Mutating an antibody Fv against a Klebsiella pneumoniae oxidoreductase

The target was a pyridine nucleotide-disulfide oxidoreductase from Klebsiella pneumoniae, possibly just one domain of it: MVRSIRCNIQILGIPQAGSRTIVRDEPQGAIYFSLNADGRLTQLVAFNNARIVKLAKRWMAAGRDLSNVPLADPTFSLMSLR

The starting Fv was: VH: EVHLQQSGPELVKPGASVKMSCKTSGYTLTKQFMHWMKQSHGKSLEWIGGILPAVGLPTYNQKFKVRATLTVGRSSSTAYMDLRSLTSEDSAVYYCVRPSEKNRWALAVWGAGTTVTVSS VL: DIVLTQSPGSLTVSLGQRATISCRASESLSGYKYYRLHWYQQKPGQSPKLLIYRASNLEFGIPARFNGSGSGTDFALTINPVEADDVATYFCQQSLEIEKTFGGGTKLEIK

Backbone model:
């Protein structure tokens, strides 16, 4: 292996049974949002995206319901959510 | 160029376990899950689960979670699937699959498949 | 789970004609300009081969006679003109979720 791998992987939370994992494809890398039945974020896997990790920590602490957020739509600004 | 080399065919009895392997050659993308698919003869593909090789993080189809275990040997660039308590319904071709370097959106790189036959 | 329903289950066409295969999703696969639906070709005894990704993008090395279209929940794969090498089963697949689901397949035959 002579190739330089430049990939930041950040994981929040732990796997939970019955979670649905939505994939959002952004230019710098994918984001995986695992939601429970109440629409709350139980796990996040983010590639090269410190900003979403910070936002997701706030959502998890607040127990925010994300079930009606278009998480898979990269044109929807997640930063518009507080 | 990335290639996936899967282990050879398995002939086993009902109730047995099988552990199959999928070795990545070329180079390894740390951004991508490695996925495992089941295809029974003449049928469509069914997702068993995926694993993120860089950290060994697995995710499973709930249907398979009790009987399947996904692991990686990071030093050998090999992903493994252990499937337990086999019945005749588990006779299928099992594929490991991942995106390519050039196309991270879709499942561009497929192994040749491991055929599992469960005979009574 | 997202269910993908393909139609028809099988399709017989003459060489040089157009073949159209549809795939309907149980929920929208949309992003703004990107749909999380992909098309694969599988010949007997072989692994699936990626043809079209994100509804309408042609994978490297795939002939331009393969064309993907659609939006939201309704998608189509068109092969025009159909050639002998196209005898295969075709599958749609969604990547909105990490859990990949595939359509039931459409078998293309040449009469």

The site on the target combined strand residues, including Arg20, Thr21, Val23, Asp25, Tyr32 and Phe47, with a loop around Ala72 to Thr75. Numbering is sequential along each chain. Every structure and binding effect described here is a computed prediction, not a measurement.

The first candidate combined light-chain p.Glu27Val, p.Leu96Ser and p.Glu97Leu. Both glutamates had formed salt bridges with target Arg20, while Leu96, in CDR-L3, had lain against target Ala72 and hydrogen-bonded backbone to backbone with Val23. It ranked far worse than the start. No reliable pose emerged. Stripping the negative charge from around Arg20 was a plausible cause, though the mutations could not be judged separately.

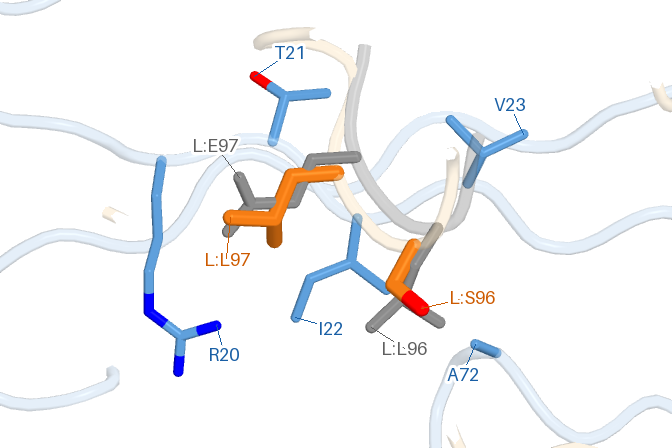
Light-chain p.Glu97Leu and p.Leu96Ser near target Arg20, Val23 and Ala72, with old side chains gray, new ones orange and target residues blue. Only one of the repeated predictions is pictured each time, with dashes for its possible hydrogen bonds; the discussion ignores those that don't recur across predictions.

Heavy-chain p.Lys31Tyr changed a CDR-H1 residue that had rested on target Cys7 and Phe47. The ranking stayed about level, so the start was retained. Tyrosine touched the same residues, suggesting that its ring and lysine's hydrocarbon stem served this patch similarly.

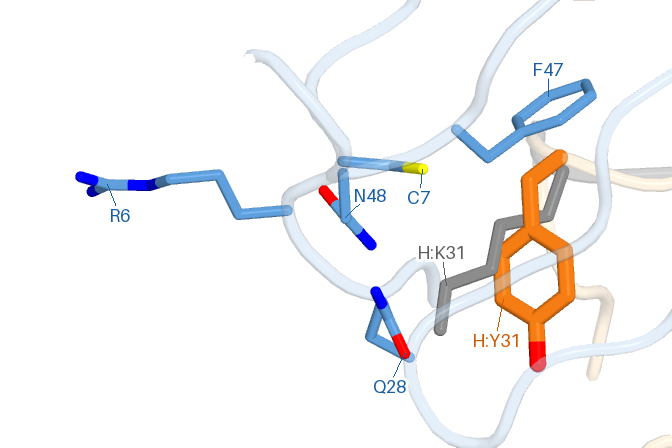
Heavy-chain p.Lys31Tyr beside target Cys7 and Phe47.

Light-chain p.Arg36Asp reversed a charge in CDR-L1. The arginine had paired with target Asp25 and hydrogen-bonded to the backbone of Val23 and Ala72. This candidate ranked far worse, and its placement on the target was uncertain. A carboxylate facing Asp25 and backbone carbonyls would probably be repelled.

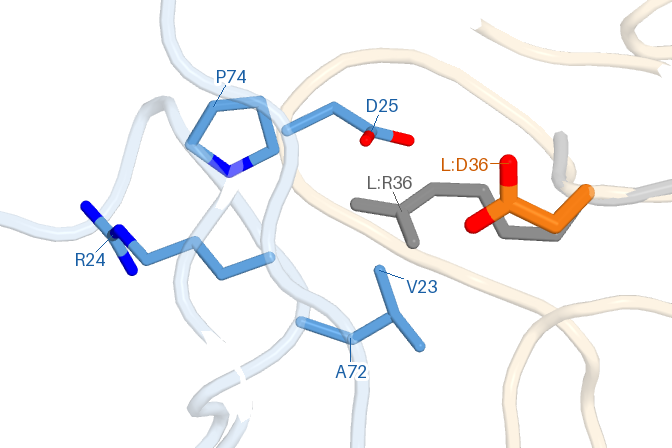
Light-chain p.Arg36Asp, overlaid on the earlier pose, near target Val23, Asp25 and Ala72.

Light-chain p.Glu97Ile replaced a glutamate that had both leaned on target Arg20 and paired with its charge. It ranked about the same and was set aside. Isoleucine lay against target Arg20, Thr21 and Ile22, and light-chain Glu99 gained a hydrogen bond to the Thr21 backbone. These gains may have offset the missing salt bridge and lost heavy-chain packing on target Ile9 and Asp25.

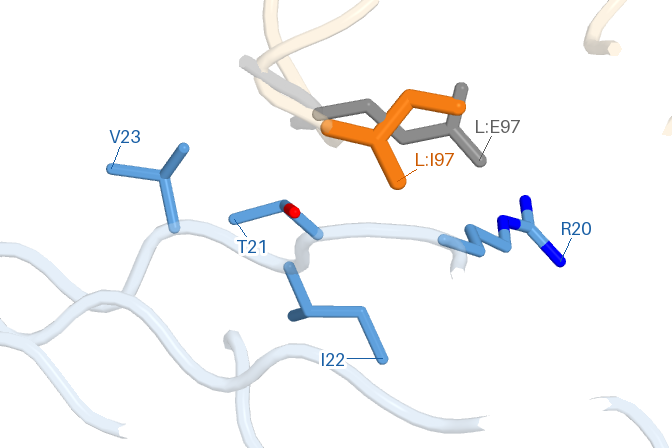
Light-chain p.Glu97Ile alongside target Arg20, Thr21 and Ile22.

Next came light-chain p.Ile98Leu in CDR-L3, where isoleucine had made a main-chain hydrogen bond with target Thr21 and nestled against Thr21 and Tyr32. It ranked better and became the best design so far. Leucine kept those contacts, while heavy-chain Tyr27 left target Arg3. The contacts did not explain the gain, though moving the branch point away from the backbone may have eased the fit.

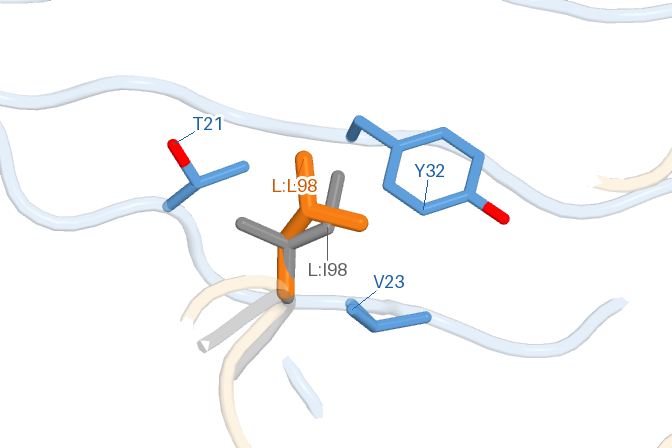
Light-chain p.Ile98Leu among target Thr21, Val23 and Tyr32.

Light-chain p.Ser95Ile enlarged a CDR-L3 residue that had only grazed target Val23. The result ranked far worse than the Leu98 design. Isoleucine also made little contact, and heavy-chain Lys31 lost a hydrogen bond to the backbone of target Gln28. That seemed too little to account for the drop; perhaps the bulkier residue disturbed the loop itself.

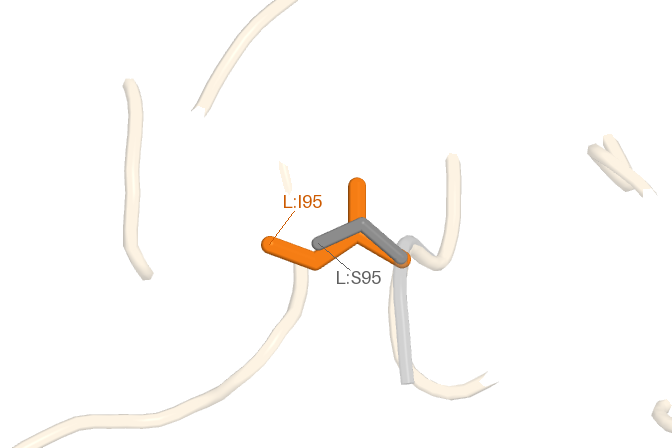
Light-chain p.Ser95Ile, with no target residue near enough to be drawn.

Another candidate joined light-chain p.Tyr32Ile, p.Arg36Ser and p.Glu97Gln. Tyr32, in CDR-L1, had rested on target Thr75, Arg36 had engaged target Val23, Asp25 and Ala72, and Glu97 had paired with target Arg20. Together they ranked far worse. Ile32 merely brushed target Asp73, Ser36 found no lasting partner, and Gln97 skimmed the strand from Arg20 to Val23. Loosening several attachments at once probably cost too much.

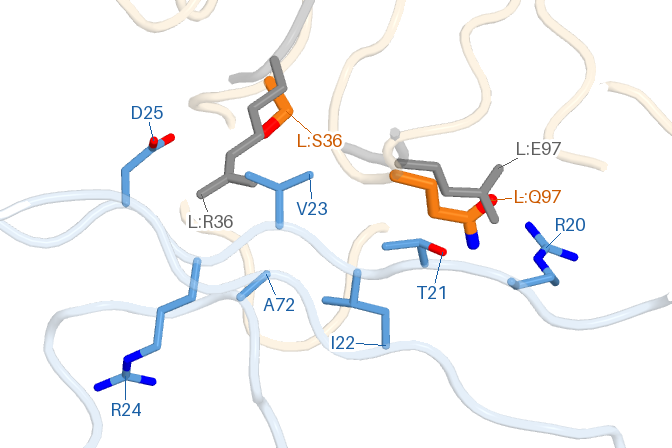
Light-chain p.Glu97Gln and p.Arg36Ser near target Arg20, Val23, Asp25 and Ala72.

Heavy-chain p.Arg104Asn shortened a CDR-H3 residue that, in the Leu98 design, had hardly reached target Glu26 and Pro27. It ranked worse. Yet asparagine sat against target Asp25 and hydrogen-bonded to Asp25 and Tyr32, and the light-chain Tyr32 backbone bonded to target Asp73. The new contacts left the decline unexplained, a reminder that extra hydrogen bonds need not improve a design.

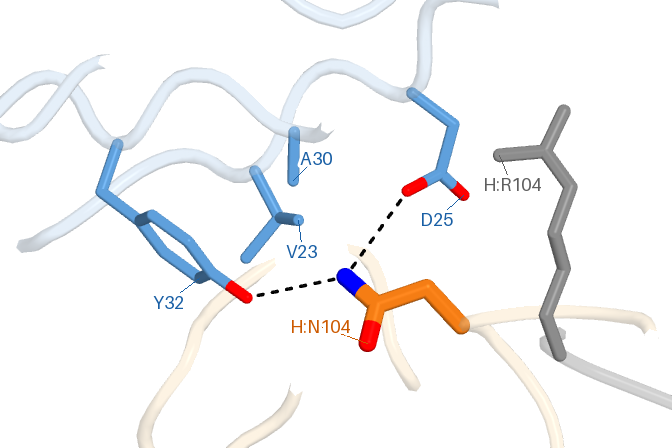
Heavy-chain p.Arg104Asn near target Asp25 and Tyr32, with the old binder overlaid on the new pose.

Heavy-chain p.Lys31Ser and p.Arg104Asn were then combined with light-chain p.Glu97Ile. Lys31 had touched target Cys7, Phe47 and the Gln28 backbone, Arg104 had been at the fringe of target Glu26 and Pro27, and Glu97 had paired with target Arg20. This candidate ranked better, and all three mutations joined Leu98 in the best design so far.

The pose shifted. Ser31 touched target Phe47 and made a backbone hydrogen bond to target Tyr32, Asn104 bonded to Asp25, and Ile97 lay on Arg20. Heavy-chain Val55 reached target Ile9 and light-chain Tyr32 reached Pro74, while light-chain Arg36 gave up its polar contacts. Neither Asn104 nor Ile97 had helped singly, and Ser31 was never tried alone, so the credit belonged to the combination, perhaps through the new pose.

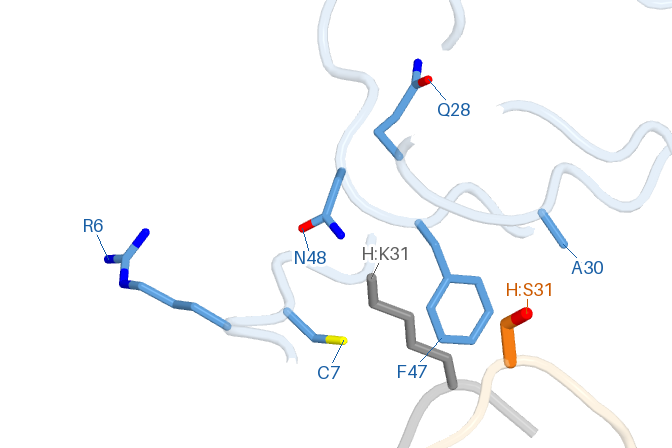
Heavy-chain p.Lys31Ser near target Cys7, Gln28 and Phe47.

Light-chain p.Ile97Ala trimmed the side chain now lying on target Arg20. It ranked far worse than its parent. Alanine still touched Arg20, as light-chain Ile2 now did, but a methyl group presumably covered much less of the arginine's stem than isoleucine or glutamate had.

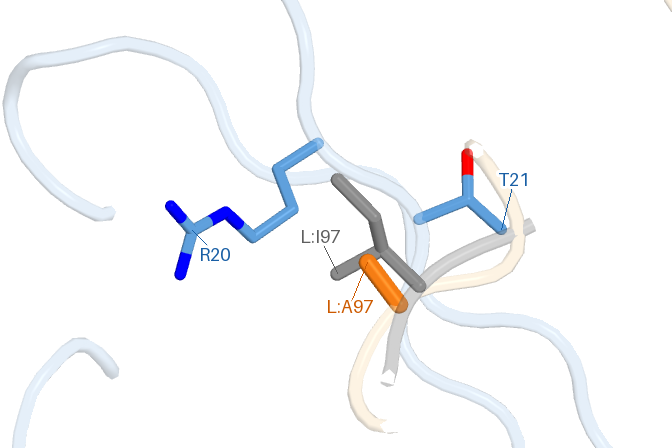
Light-chain p.Ile97Ala beside target Arg20 and Thr21.

Heavy-chain p.Phe33Asp and p.Leu52Arg came together with light-chain p.Glu99Pro. Phe33 (CDR-H1) had rested on target Tyr32 and Leu52 (CDR-H2) on Phe47, while Glu99 (CDR-L3) had touched target Arg20 and hydrogen-bonded to Thr21. The candidate ranked far worse and gave no dependable pose. Charges likely suited the aromatic patch poorly, and proline lacks both glutamate's carboxylate and a backbone NH, but no single culprit could be identified.

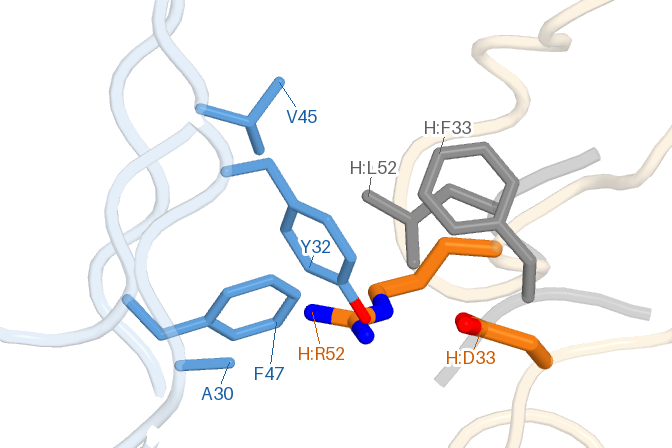
Heavy-chain p.Leu52Arg and p.Phe33Asp, overlaid on the earlier pose, near target Tyr32, Val45 and Phe47.

Light-chain p.Tyr32Asp removed a ring that had spread over target Asp73, Pro74 and Thr75. The ranking hardly moved, and tyrosine stayed. Aspartate touched only Asp73, while heavy-chain Asn104 settled against target Asp25 and light-chain Leu98 against Val23. Either the ring contributed little or those contacts compensated.

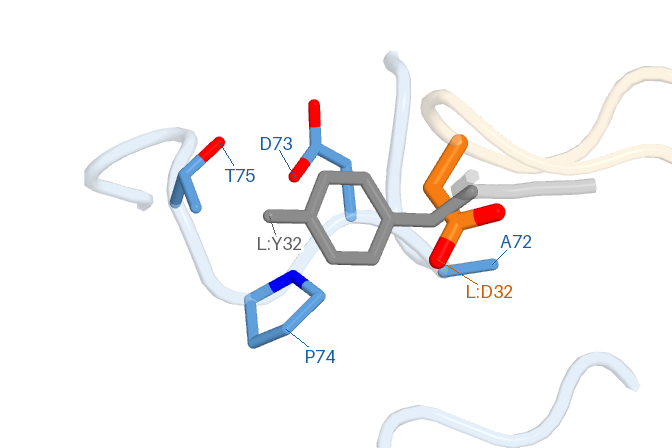
Light-chain p.Tyr32Asp at the target loop from Ala72 to Thr75.

Light-chain p.Glu27Asn neutralized and shortened the CDR-L1 partner of target Arg20. It ranked far worse. Asparagine held no stable contact, and light-chain Tyr32 slipped off target Pro74. Losing the salt bridge was the likely cause.

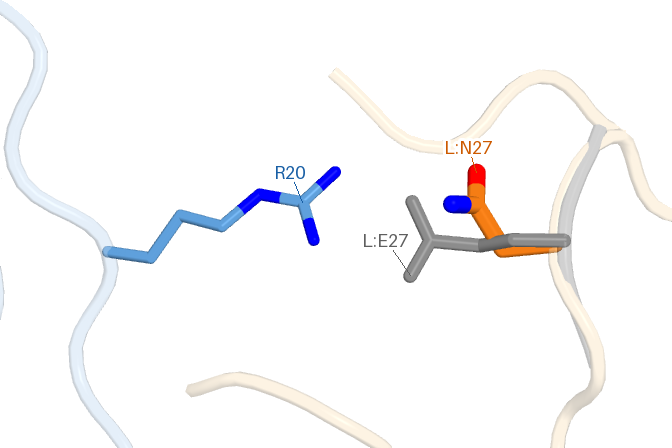
Light-chain p.Glu27Asn and target Arg20.

Light-chain p.Glu27Asp shortened that same partner of target Arg20 while keeping its charge. This ranked worse, though by less than asparagine had. The salt bridge survived, suggesting that charge mattered greatly and that glutamate's extra methylene gave a better reach.

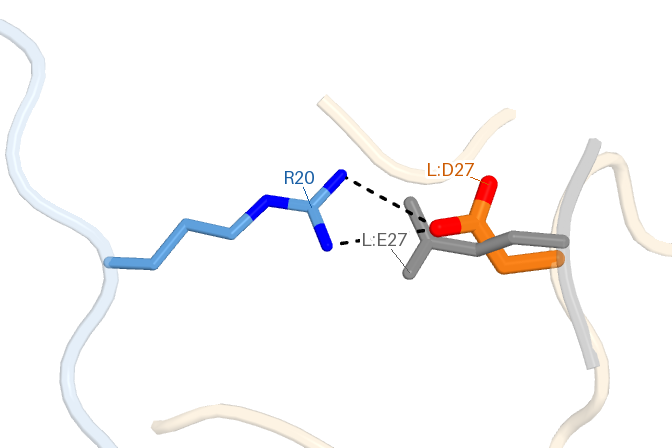
Light-chain p.Glu27Asp and target Arg20.

Heavy-chain p.Trp105Tyr swapped a CDR-H3 ring that had lain against target Val23 and Asp25 and hydrogen-bonded to the latter. The candidate ranked about level with the best design so far and was not adopted. Tyrosine made no persistent contact, so the tryptophan's contacts may have counted for little.

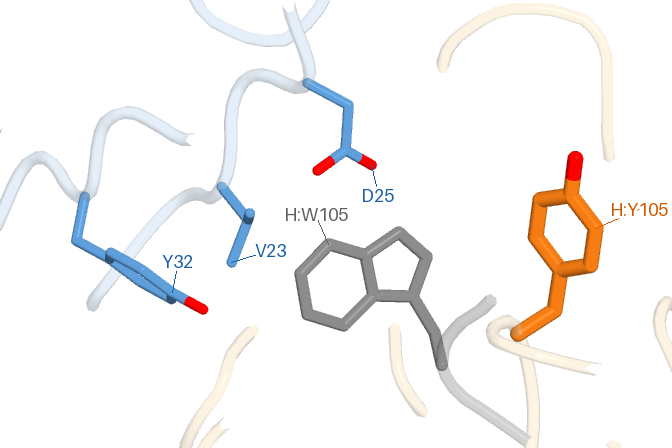
Heavy-chain p.Trp105Tyr near target Val23, Asp25 and Tyr32.

Light-chain p.Gly31Val added a side chain in CDR-L1, where glycine had made no regular contact. It ranked better and was kept. Valine rested on target Ala72, probably burying a small nonpolar surface that glycine could not cover.

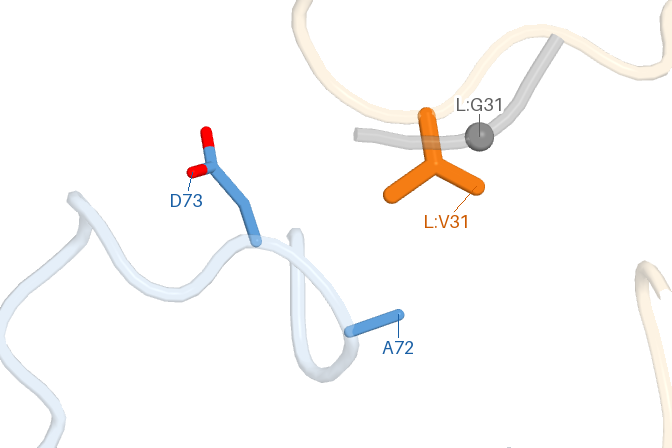
Light-chain p.Gly31Val beside target Ala72 and Asp73.

That candidate was the best overall, ranking far better than the start and having a confidently predicted interface. It carried heavy-chain p.Lys31Ser and p.Arg104Asn with light-chain p.Gly31Val, p.Glu97Ile and p.Ile98Leu: VH: EVHLQQSGPELVKPGASVKMSCKTSGYTLTSQFMHWMKQSHGKSLEWIGGILPAVGLPTYNQKFKVRATLTVGRSSSTAYMDLRSLTSEDSAVYYCVRPSEKNNWALAVWGAGTTVTVSS VL: DIVLTQSPGSLTVSLGQRATISCRASESLSVYKYYRLHWYQQKPGQSPKLLIYRASNLEFGIPARFNGSGSGTDFALTINPVEADDVATYFCQQSLILEKTFGGGTKLEIK

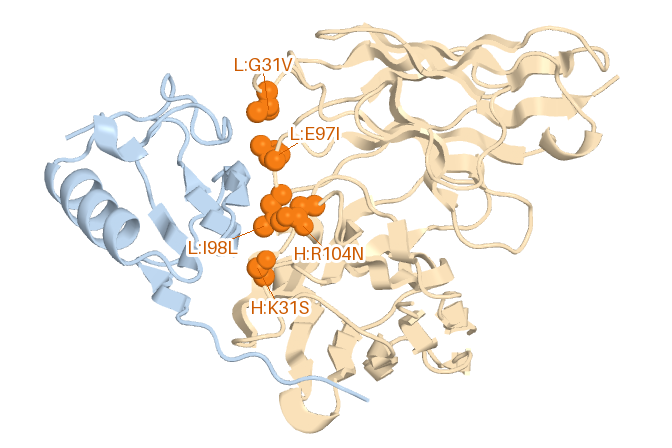
The whole final complex, with the target pale blue, the Fv pale orange and side chains that differ from the start as orange spheres.

The predictions favored a firm hold on the target strand from Arg20 to Val23. Target Arg20 was best served by glutamate at light-chain 27 and a substantial side chain, such as isoleucine, at light-chain 97. Leucine suited light-chain 98, bonding backbone to backbone with target Thr21 while touching Val23 and Tyr32, with light-chain Glu99 also bonding to Thr21. Valine at light-chain 31 suited target Ala72.

On the heavy-chain side, nonpolar Phe33, Leu52 and Val55 covered target Tyr32, Phe47 and Ile9, though none was tested alone. Heavy-chain Ser31 and Asn104 were favored only together with light-chain Ile97. Light-chain 32 and heavy-chain 105 each tolerated a single substitution.

The predictions argued against neutralizing or shortening light-chain Glu27, shrinking light-chain 97 to alanine, putting bulky isoleucine at light-chain 95, and placing an acid at light-chain 36 near target Asp25. Less certainly, they also disfavored charges against the target's aromatic patch.